# Interface mutations in a minibinder against a bacterial HD-GYP domain-containing protein

The starting design is an 89-residue minibinder that lays its first strand and first helix against a bacterial HD-GYP domain-containing protein.

Target: MIGIQRVTQNESGFLPQNLLGKFIGLDYRELEILEHAAILHDIGKIGIDSNILNKEGKLTVSEFSLVKAHPLIGEEILGPVDTLEGVKTTVIQHHERYDGRGYPYGLTGEEISLKARILSVVDTFDAMVTDRPYRRALSYSKALDELKKGAGKQFDPFVVESFIEMLNHKGQGFLIDVGYGLSISLQN

Starting design: MSKKQKLTVELPFKSSHSSFSLKITVEITDDSAKLTIELPANLSEKDRKILLEIAIQVYKYWLKKQSKKNPKISKIPPENIEIIIRFFN

Predicted starting complex, target first:
Amino acid sequence: MIGIQRVTQNESGFLPQNLLGKFIGLDYRELEILEHAAILHDIGKIGIDSNILNKEGKLTVSEFSLVKAHPLIGEEILGPVDTLEGVKTTVIQHHERYDGRGYPYGLTGEEISLKARILSVVDTFDAMVTDRPYRRALSYSKALDELKKGAGKQFDPFVVESFIEMLNHKGQGFLIDVGYGLSISLQN
Amino acid sequence: MSKKQKLTVELPFKSSHSSFSLKITVEITDDSAKLTIELPANLSEKDRKILLEIAIQVYKYWLKKQSKKNPKISKIPPENIEIIIRFFN
């Protein structure tokens, strides 16, 4: 049983990705990497025009190709920083798909680092349960159903099962606040 | 009169008890640059060093991107570059 208040006192495990990482069995050093990667995973978006990032509706194939560069741009920004090596790997891989249809490299299954597989599930869940400019949040139940549908495709089935099991232990009234995001503005 | 190009990056941190942000502001003209880094006062030395290094790399990346559009930016002399670090609670 994992108590959220006890986690917030001593550990970085009160963040949703860290709670899941701890539930899966990551040690303290791996959890530190995961926390930093979660904060930094979208830093490469500074290389993408804000009118593309903020576009309502579907991106063209050309526009989406530009957005797909952000994990590589993130690695470029973070590469010279002498810090935890796993942070860079997690950042570049966080849009890989378990089925190999992701980017930038098309890695499959366990070729994707476990931390990137964890971050993919938590980040997607947060996106589904958070209001968007013209799209309402899904219920937790519906968002979990979408994760289950994606197991073995977009998501690692083990990570999805672990996430659902973790939430069952904490009760479904638990609110997950993943409150990380990159705000970029350009002014002339 | 030259235009100032400005990038603002904000990396929010959240916990059940508080939220914080690292804020990085880069302002560039044809002949000068200003990097402002705002970070929490109560960070460990390790975390402070990492965040400052990240801010420098964000600055270098954006400067490189802007200099492809305006080559004068790649020639800004070091004495025209200002770095400001601010701490907040």

Binder Lys6, Thr8 and Glu10 pair through their backbones with target strand residues Gln187, Ser185 and Ser183. On the binder helix, Ile54, Val58 and Tyr61 cover a largely hydrophobic target surface that includes Leu40, Ile43, Ile46 and Ile77. Binder Lys46 and Lys64 flank this patch, forming salt bridges with target Glu32 and Glu76.

All structures are predicted, and each outcome comes from comparing computed interfaces rather than from measurement.

## 1. I50M

I50M is predicted to improve binding and becomes the running best. On the binder helix, Ile50 touches target Thr83, whereas Met50 reaches target His36 and Leu84. The longer, unbranched side chain probably fits better between these residues while keeping the contact hydrophobic.

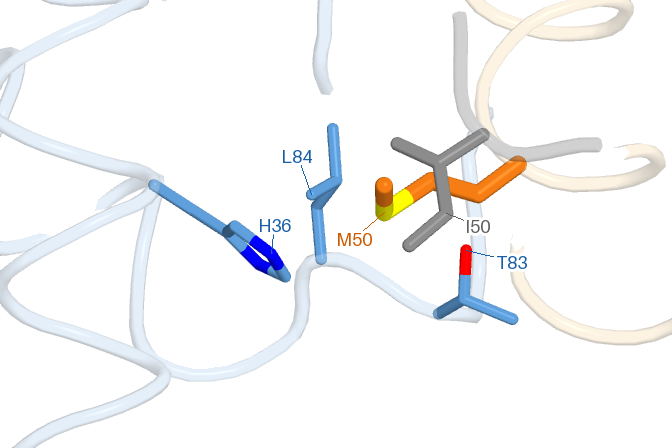
I50M beside target His36, Thr83 and Leu84, with the old side chain gray, the new one orange and target residues blue. Only one of the repeated predictions is pictured each time, with dashes for its possible hydrogen bonds; some don't hold up in repeat predictions, and the text doesn't count them.

## 2. E53P and V58S

E53P with V58S is strongly disfavored by the calculation and is dropped. Binder Glu53 and Val58 normally meet target Val81 and the Ile43/Ile46 pair, respectively, but this variant cannot be placed reliably. Proline may disrupt the helix and serine may weaken a hydrophobic contact; their effects cannot be separated.

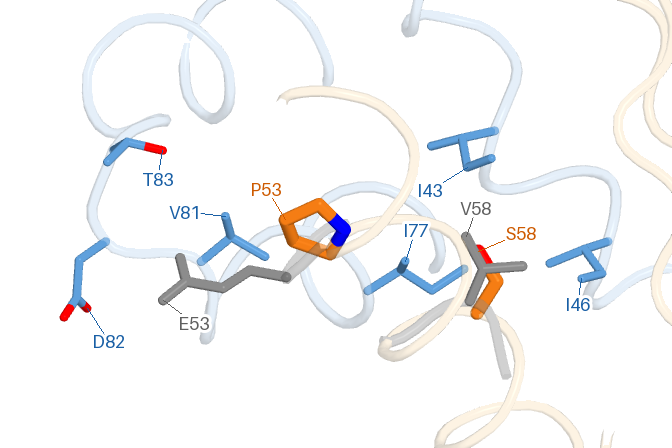
V58S and E53P with target Ile43, Ile46 and Val81.

## 3. T8N and K14Y

T8N with K14Y leaves predicted binding about the same, and neither is kept. Both original binder strand residues only graze the target in the running best. Asn8 hydrogen-bonds with target Ser185, and Tyr14 lies against target Gln9 and Leu15, but these additions bring no net benefit.

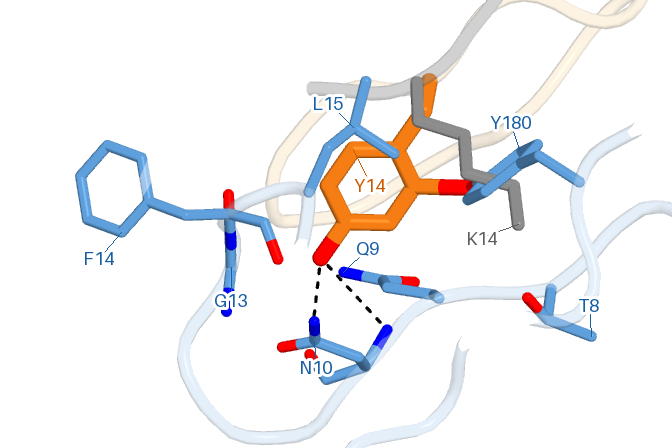
K14Y near target Gln9 and Leu15.

## 4. P12I

P12I is neutral in the calculation and is set aside. Binder Pro12 rests against target Tyr180 and Gly181. Isoleucine, which has the backbone NH that proline lacks, makes a backbone hydrogen bond with Gly181 instead, apparently an even exchange.

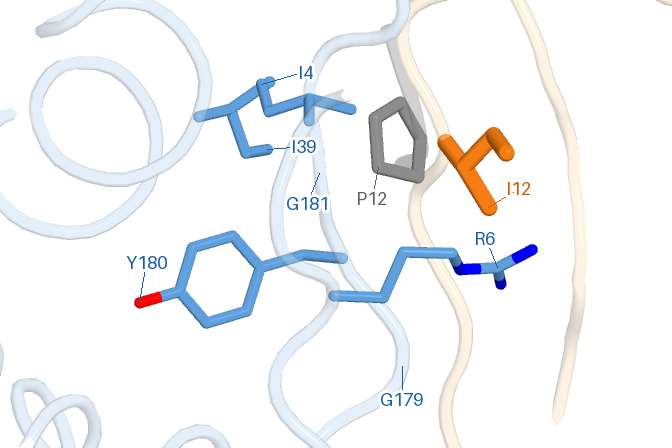
P12I beside target Tyr180 and Gly181.

## 5. E53Y

E53Y is predicted to impair binding severely and is rejected. Binder Tyr53 retains glutamate's contact with target Val81, adds target Leu84 and hydrogen-bonds to the backbone of target Leu78. However, the binder shifts: its Ile54 and Gln57 lose target Leu84 and Pro80, while its Leu11 and Asp47 gain target Ile43 and His36. Accommodating the bulky ring may cost more than the new contacts return.

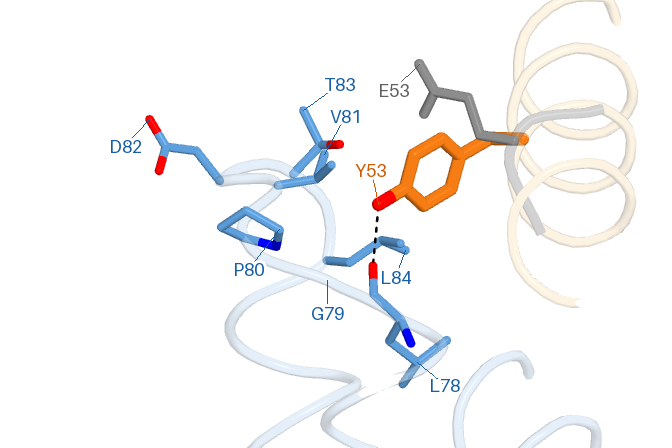
E53Y with target Leu78, Val81 and Leu84.

## 6. W62F

W62F makes little difference to predicted binding and is not adopted. Either ring on the binder helix reaches target Leu186, suggesting that the smaller one suffices. Elsewhere, binder Phe13 and Lys14 gain contacts with target His36 and Glu35, while binder Lys65 loses its hydrogen bond to target Gly47.

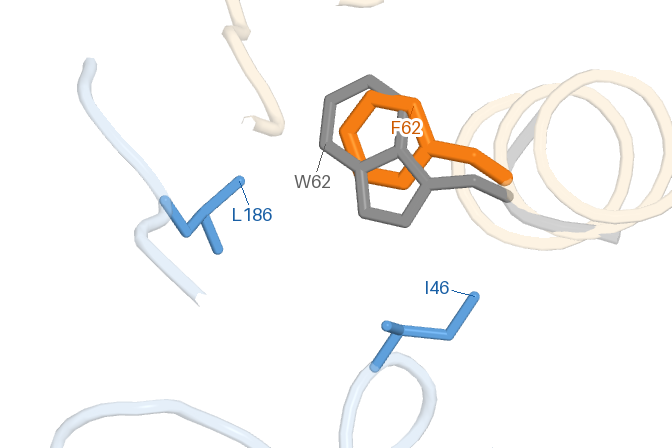
W62F beside target Ile46 and Leu186.

## 7. K14L

The calculation is indifferent to K14L, so the running best stands. Binder Lys14 only brushes the target, whereas Leu14 settles against target Leu15 and the binder shifts. As with tyrosine, a hydrophobic contact here seems to add little.

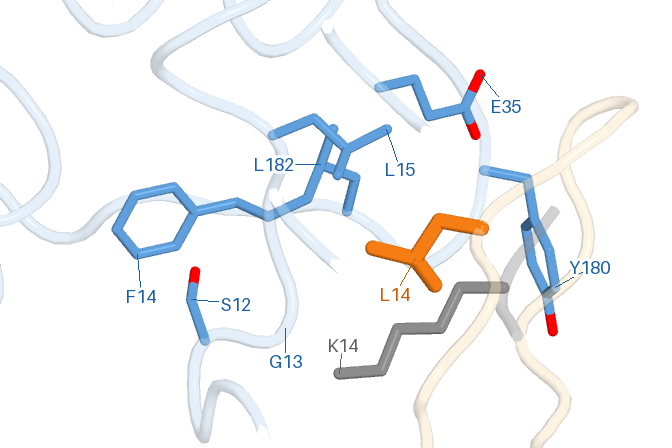
K14L near target Leu15 and Glu35.

## 8. K65H

K65H leaves computed binding essentially unchanged and is not kept. On the binder helix, Lys65 touches target Gly47, hydrogen-bonds to its backbone and forms a salt bridge with target Asp49. His65 merely rests against Gly47, which suggests that lysine's polar interactions are dispensable.

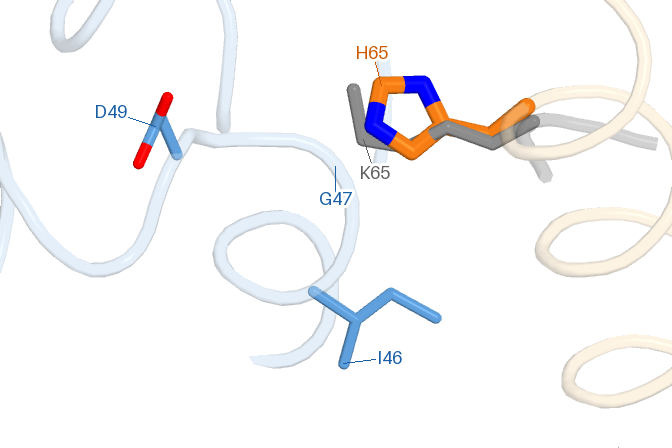
K65H with target Ile46, Gly47 and Asp49.

## 9. K14W and Q57F

K14W with Q57F is predicted to impair binding greatly, and both are discarded. Binder Trp14 replaces lysine's glancing contacts with one to target Leu15. Binder Phe57 keeps glutamine's contacts with target Ile77 and Pro80 and adds Val81. These contacts do not explain the loss. The tolerance of position 14 so far casts suspicion on Q57F, but neither mutation is isolated.

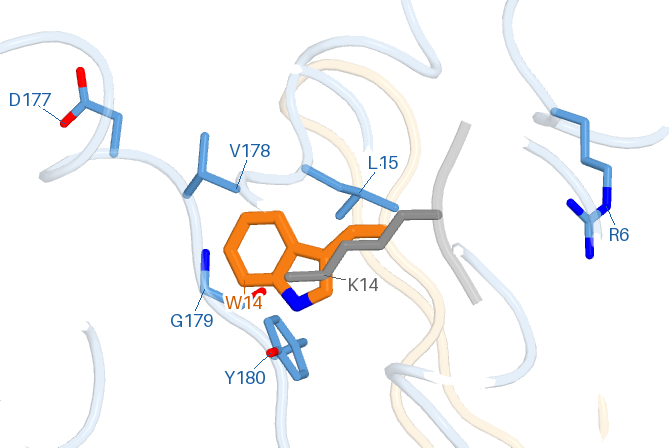
K14W near target Leu15, Asp177 and Tyr180.

## 10. F13W and K65F

F13W with K65F is favored by the calculation, and both join I50M in the running best. On the binder strand, Phe13 touches target Ile39, while the larger Trp13 spans target His36, Ile39 and Leu40. Binder Phe65 stays against target Gly47 but gives up lysine's hydrogen bond and salt bridge. Broader hydrophobic coverage at 13 could help, as could a flat ring against glycine at 65; this variant cannot distinguish them.

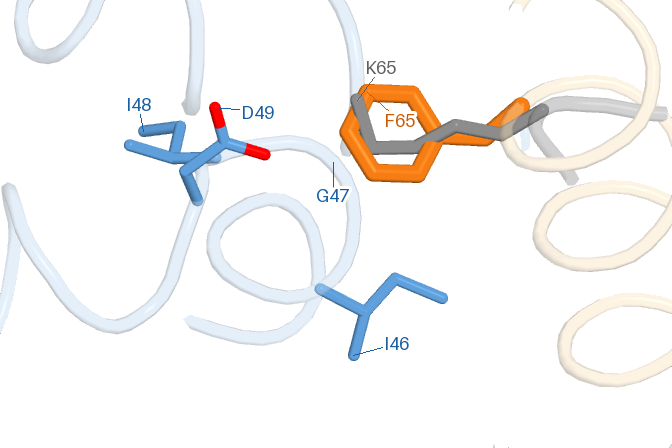
K65F beside target Gly47 and Asp49.

## 11. K14R and S21I

K14R with S21I has no appreciable effect on predicted binding and is left behind. In the new running best, binder Lys14 forms a salt bridge with target Asp177. Arg14 preserves it and hydrogen-bonds to target Tyr180, while binder Val58 loses target Ile46. Position 21, on the binder's second strand, makes no lasting target contact with either side chain.

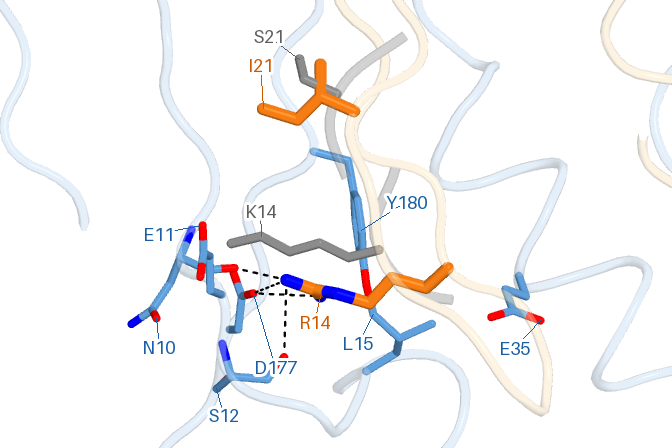
K14R and S21I, with target Asp177 and Tyr180.

## 12. K14R and R86K

K14R with R86K is neither favored nor disfavored by the calculation, and is not retained. Here binder Arg14 trades the salt bridge to target Asp177 for contact with target Leu15 and a hydrogen bond to the backbone of target Gly13, suggesting that it has no fixed partner. Binder Ile54 gains target Val81. Position 86, on the binder's fourth strand, remains unengaged.

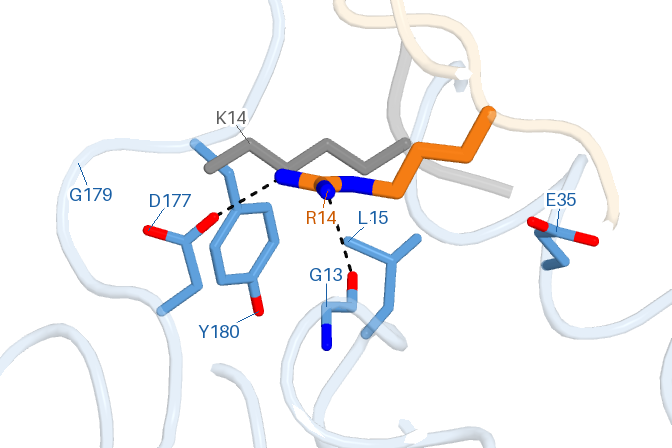
K14R near target Gly13, Leu15 and Asp177.

## 13. P12Q

With P12Q, predicted binding holds level, so proline stays. Binder Gln12 replaces proline's faint contacts with a backbone hydrogen bond to target Gly181. Binder Trp13 exchanges target Leu40 for Glu35, and binder Ser16 pairs with the backbone of target Gly13. As with isoleucine, extending the strand pairing brings no evident advantage.

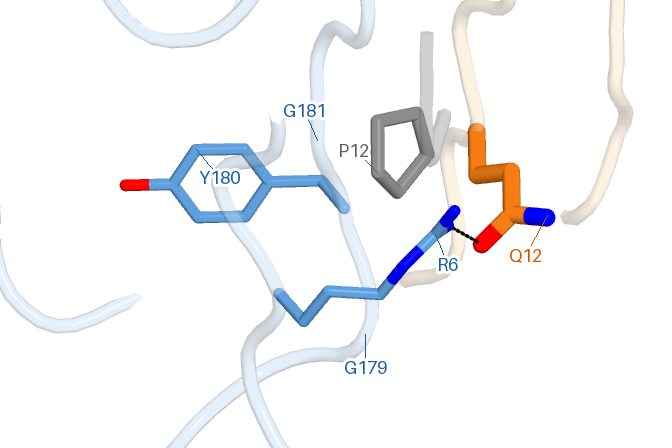
P12Q beside target Tyr180 and Gly181.

## 14. E53V and V58A

The calculation heavily disfavors E53V with V58A, and the pair is rejected. No dependable placement emerges to compare with the original contacts to target Val81, Ile43 and Ile46. Valine at binder position 53 may suit the helix less well than glutamate, and alanine at 58 may be too small to cover the isoleucines. Either or both could be responsible.

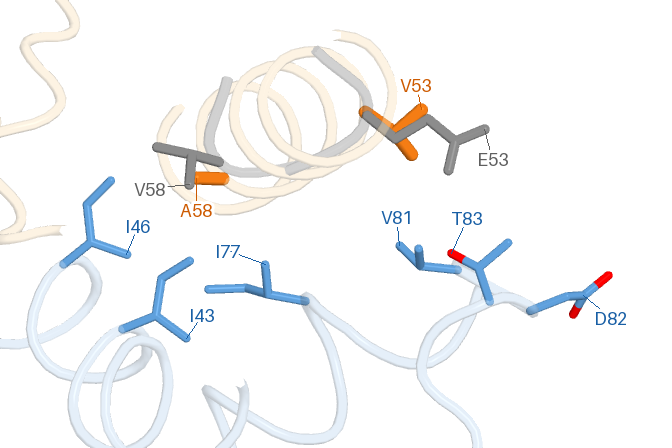
V58A and E53V with target Ile43, Ile46 and Val81.

## 15. P12I and W13F

P12I with W13F roughly matches the running best in predicted binding and is not carried forward. Unlike the loosely engaged proline, binder Ile12 leans on target Tyr180 and pairs with target Gly181. Binder Phe13 keeps target His36 and Ile39 but loses Leu40, and binder Val58 loses target Ile46. Since P12I alone is neutral in variant 4, tryptophan appears dispensable. This points indirectly to Phe65 for the gain in variant 10, although Ile12 could be compensating.

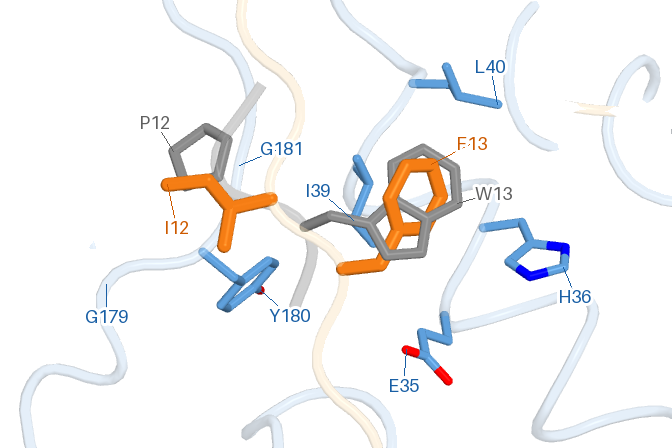
P12I and W13F with target His36, Ile39, Leu40, Tyr180 and Gly181.

## The final design and the target's preferences

The overall best design carries I50M, F13W and K65F. It is predicted to bind far better than the start, with a confidently modelled interface.

Final design: MSKKQKLTVELPWKSSHSSFSLKITVEITDDSAKLTIELPANLSEKDRKMLLEIAIQVYKYWLKFQSKKNPKISKIPPENIEIIIRFFN

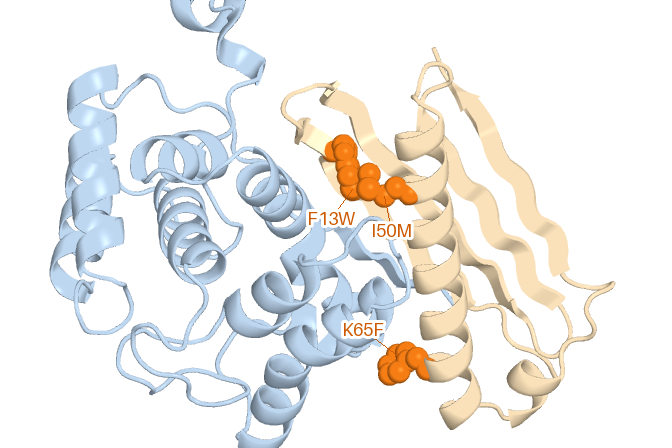
The final complex, with the target pale blue, the binder pale orange and side chains that differ from the start as orange spheres.

The predictions favor a binder strand that pairs with the target's Ser183–Gln187 strand through positions 6, 8 and 10. Hydrophobic binder residues at 7, 9 and 11 cover target Ile46, Leu182 and Ile43, and either phenylalanine or tryptophan at 13 covers target His36 and Ile39.

On the binder helix, they favor methionine over isoleucine at 50, and probably phenylalanine over lysine at 65. Binder Ile54, Val58, Tyr61 and an aromatic residue at 62 form the hydrophobic center, bordered by lysines facing target Glu32, Asp49 and Glu76. The roles of Ile54, Tyr61 and those lysines, like those of most strand positions, rest on modelled contacts alone.

Extra contacts at binder positions 8, 12 and 14 bring no predicted gain. The calculations argue against tyrosine at 53 and, less directly, against proline or valine there, phenylalanine at 57 and smaller side chains at 58. Every large predicted loss involves this middle stretch of the binder helix, so the predictions favor keeping Glu53, Gln57 and Val58.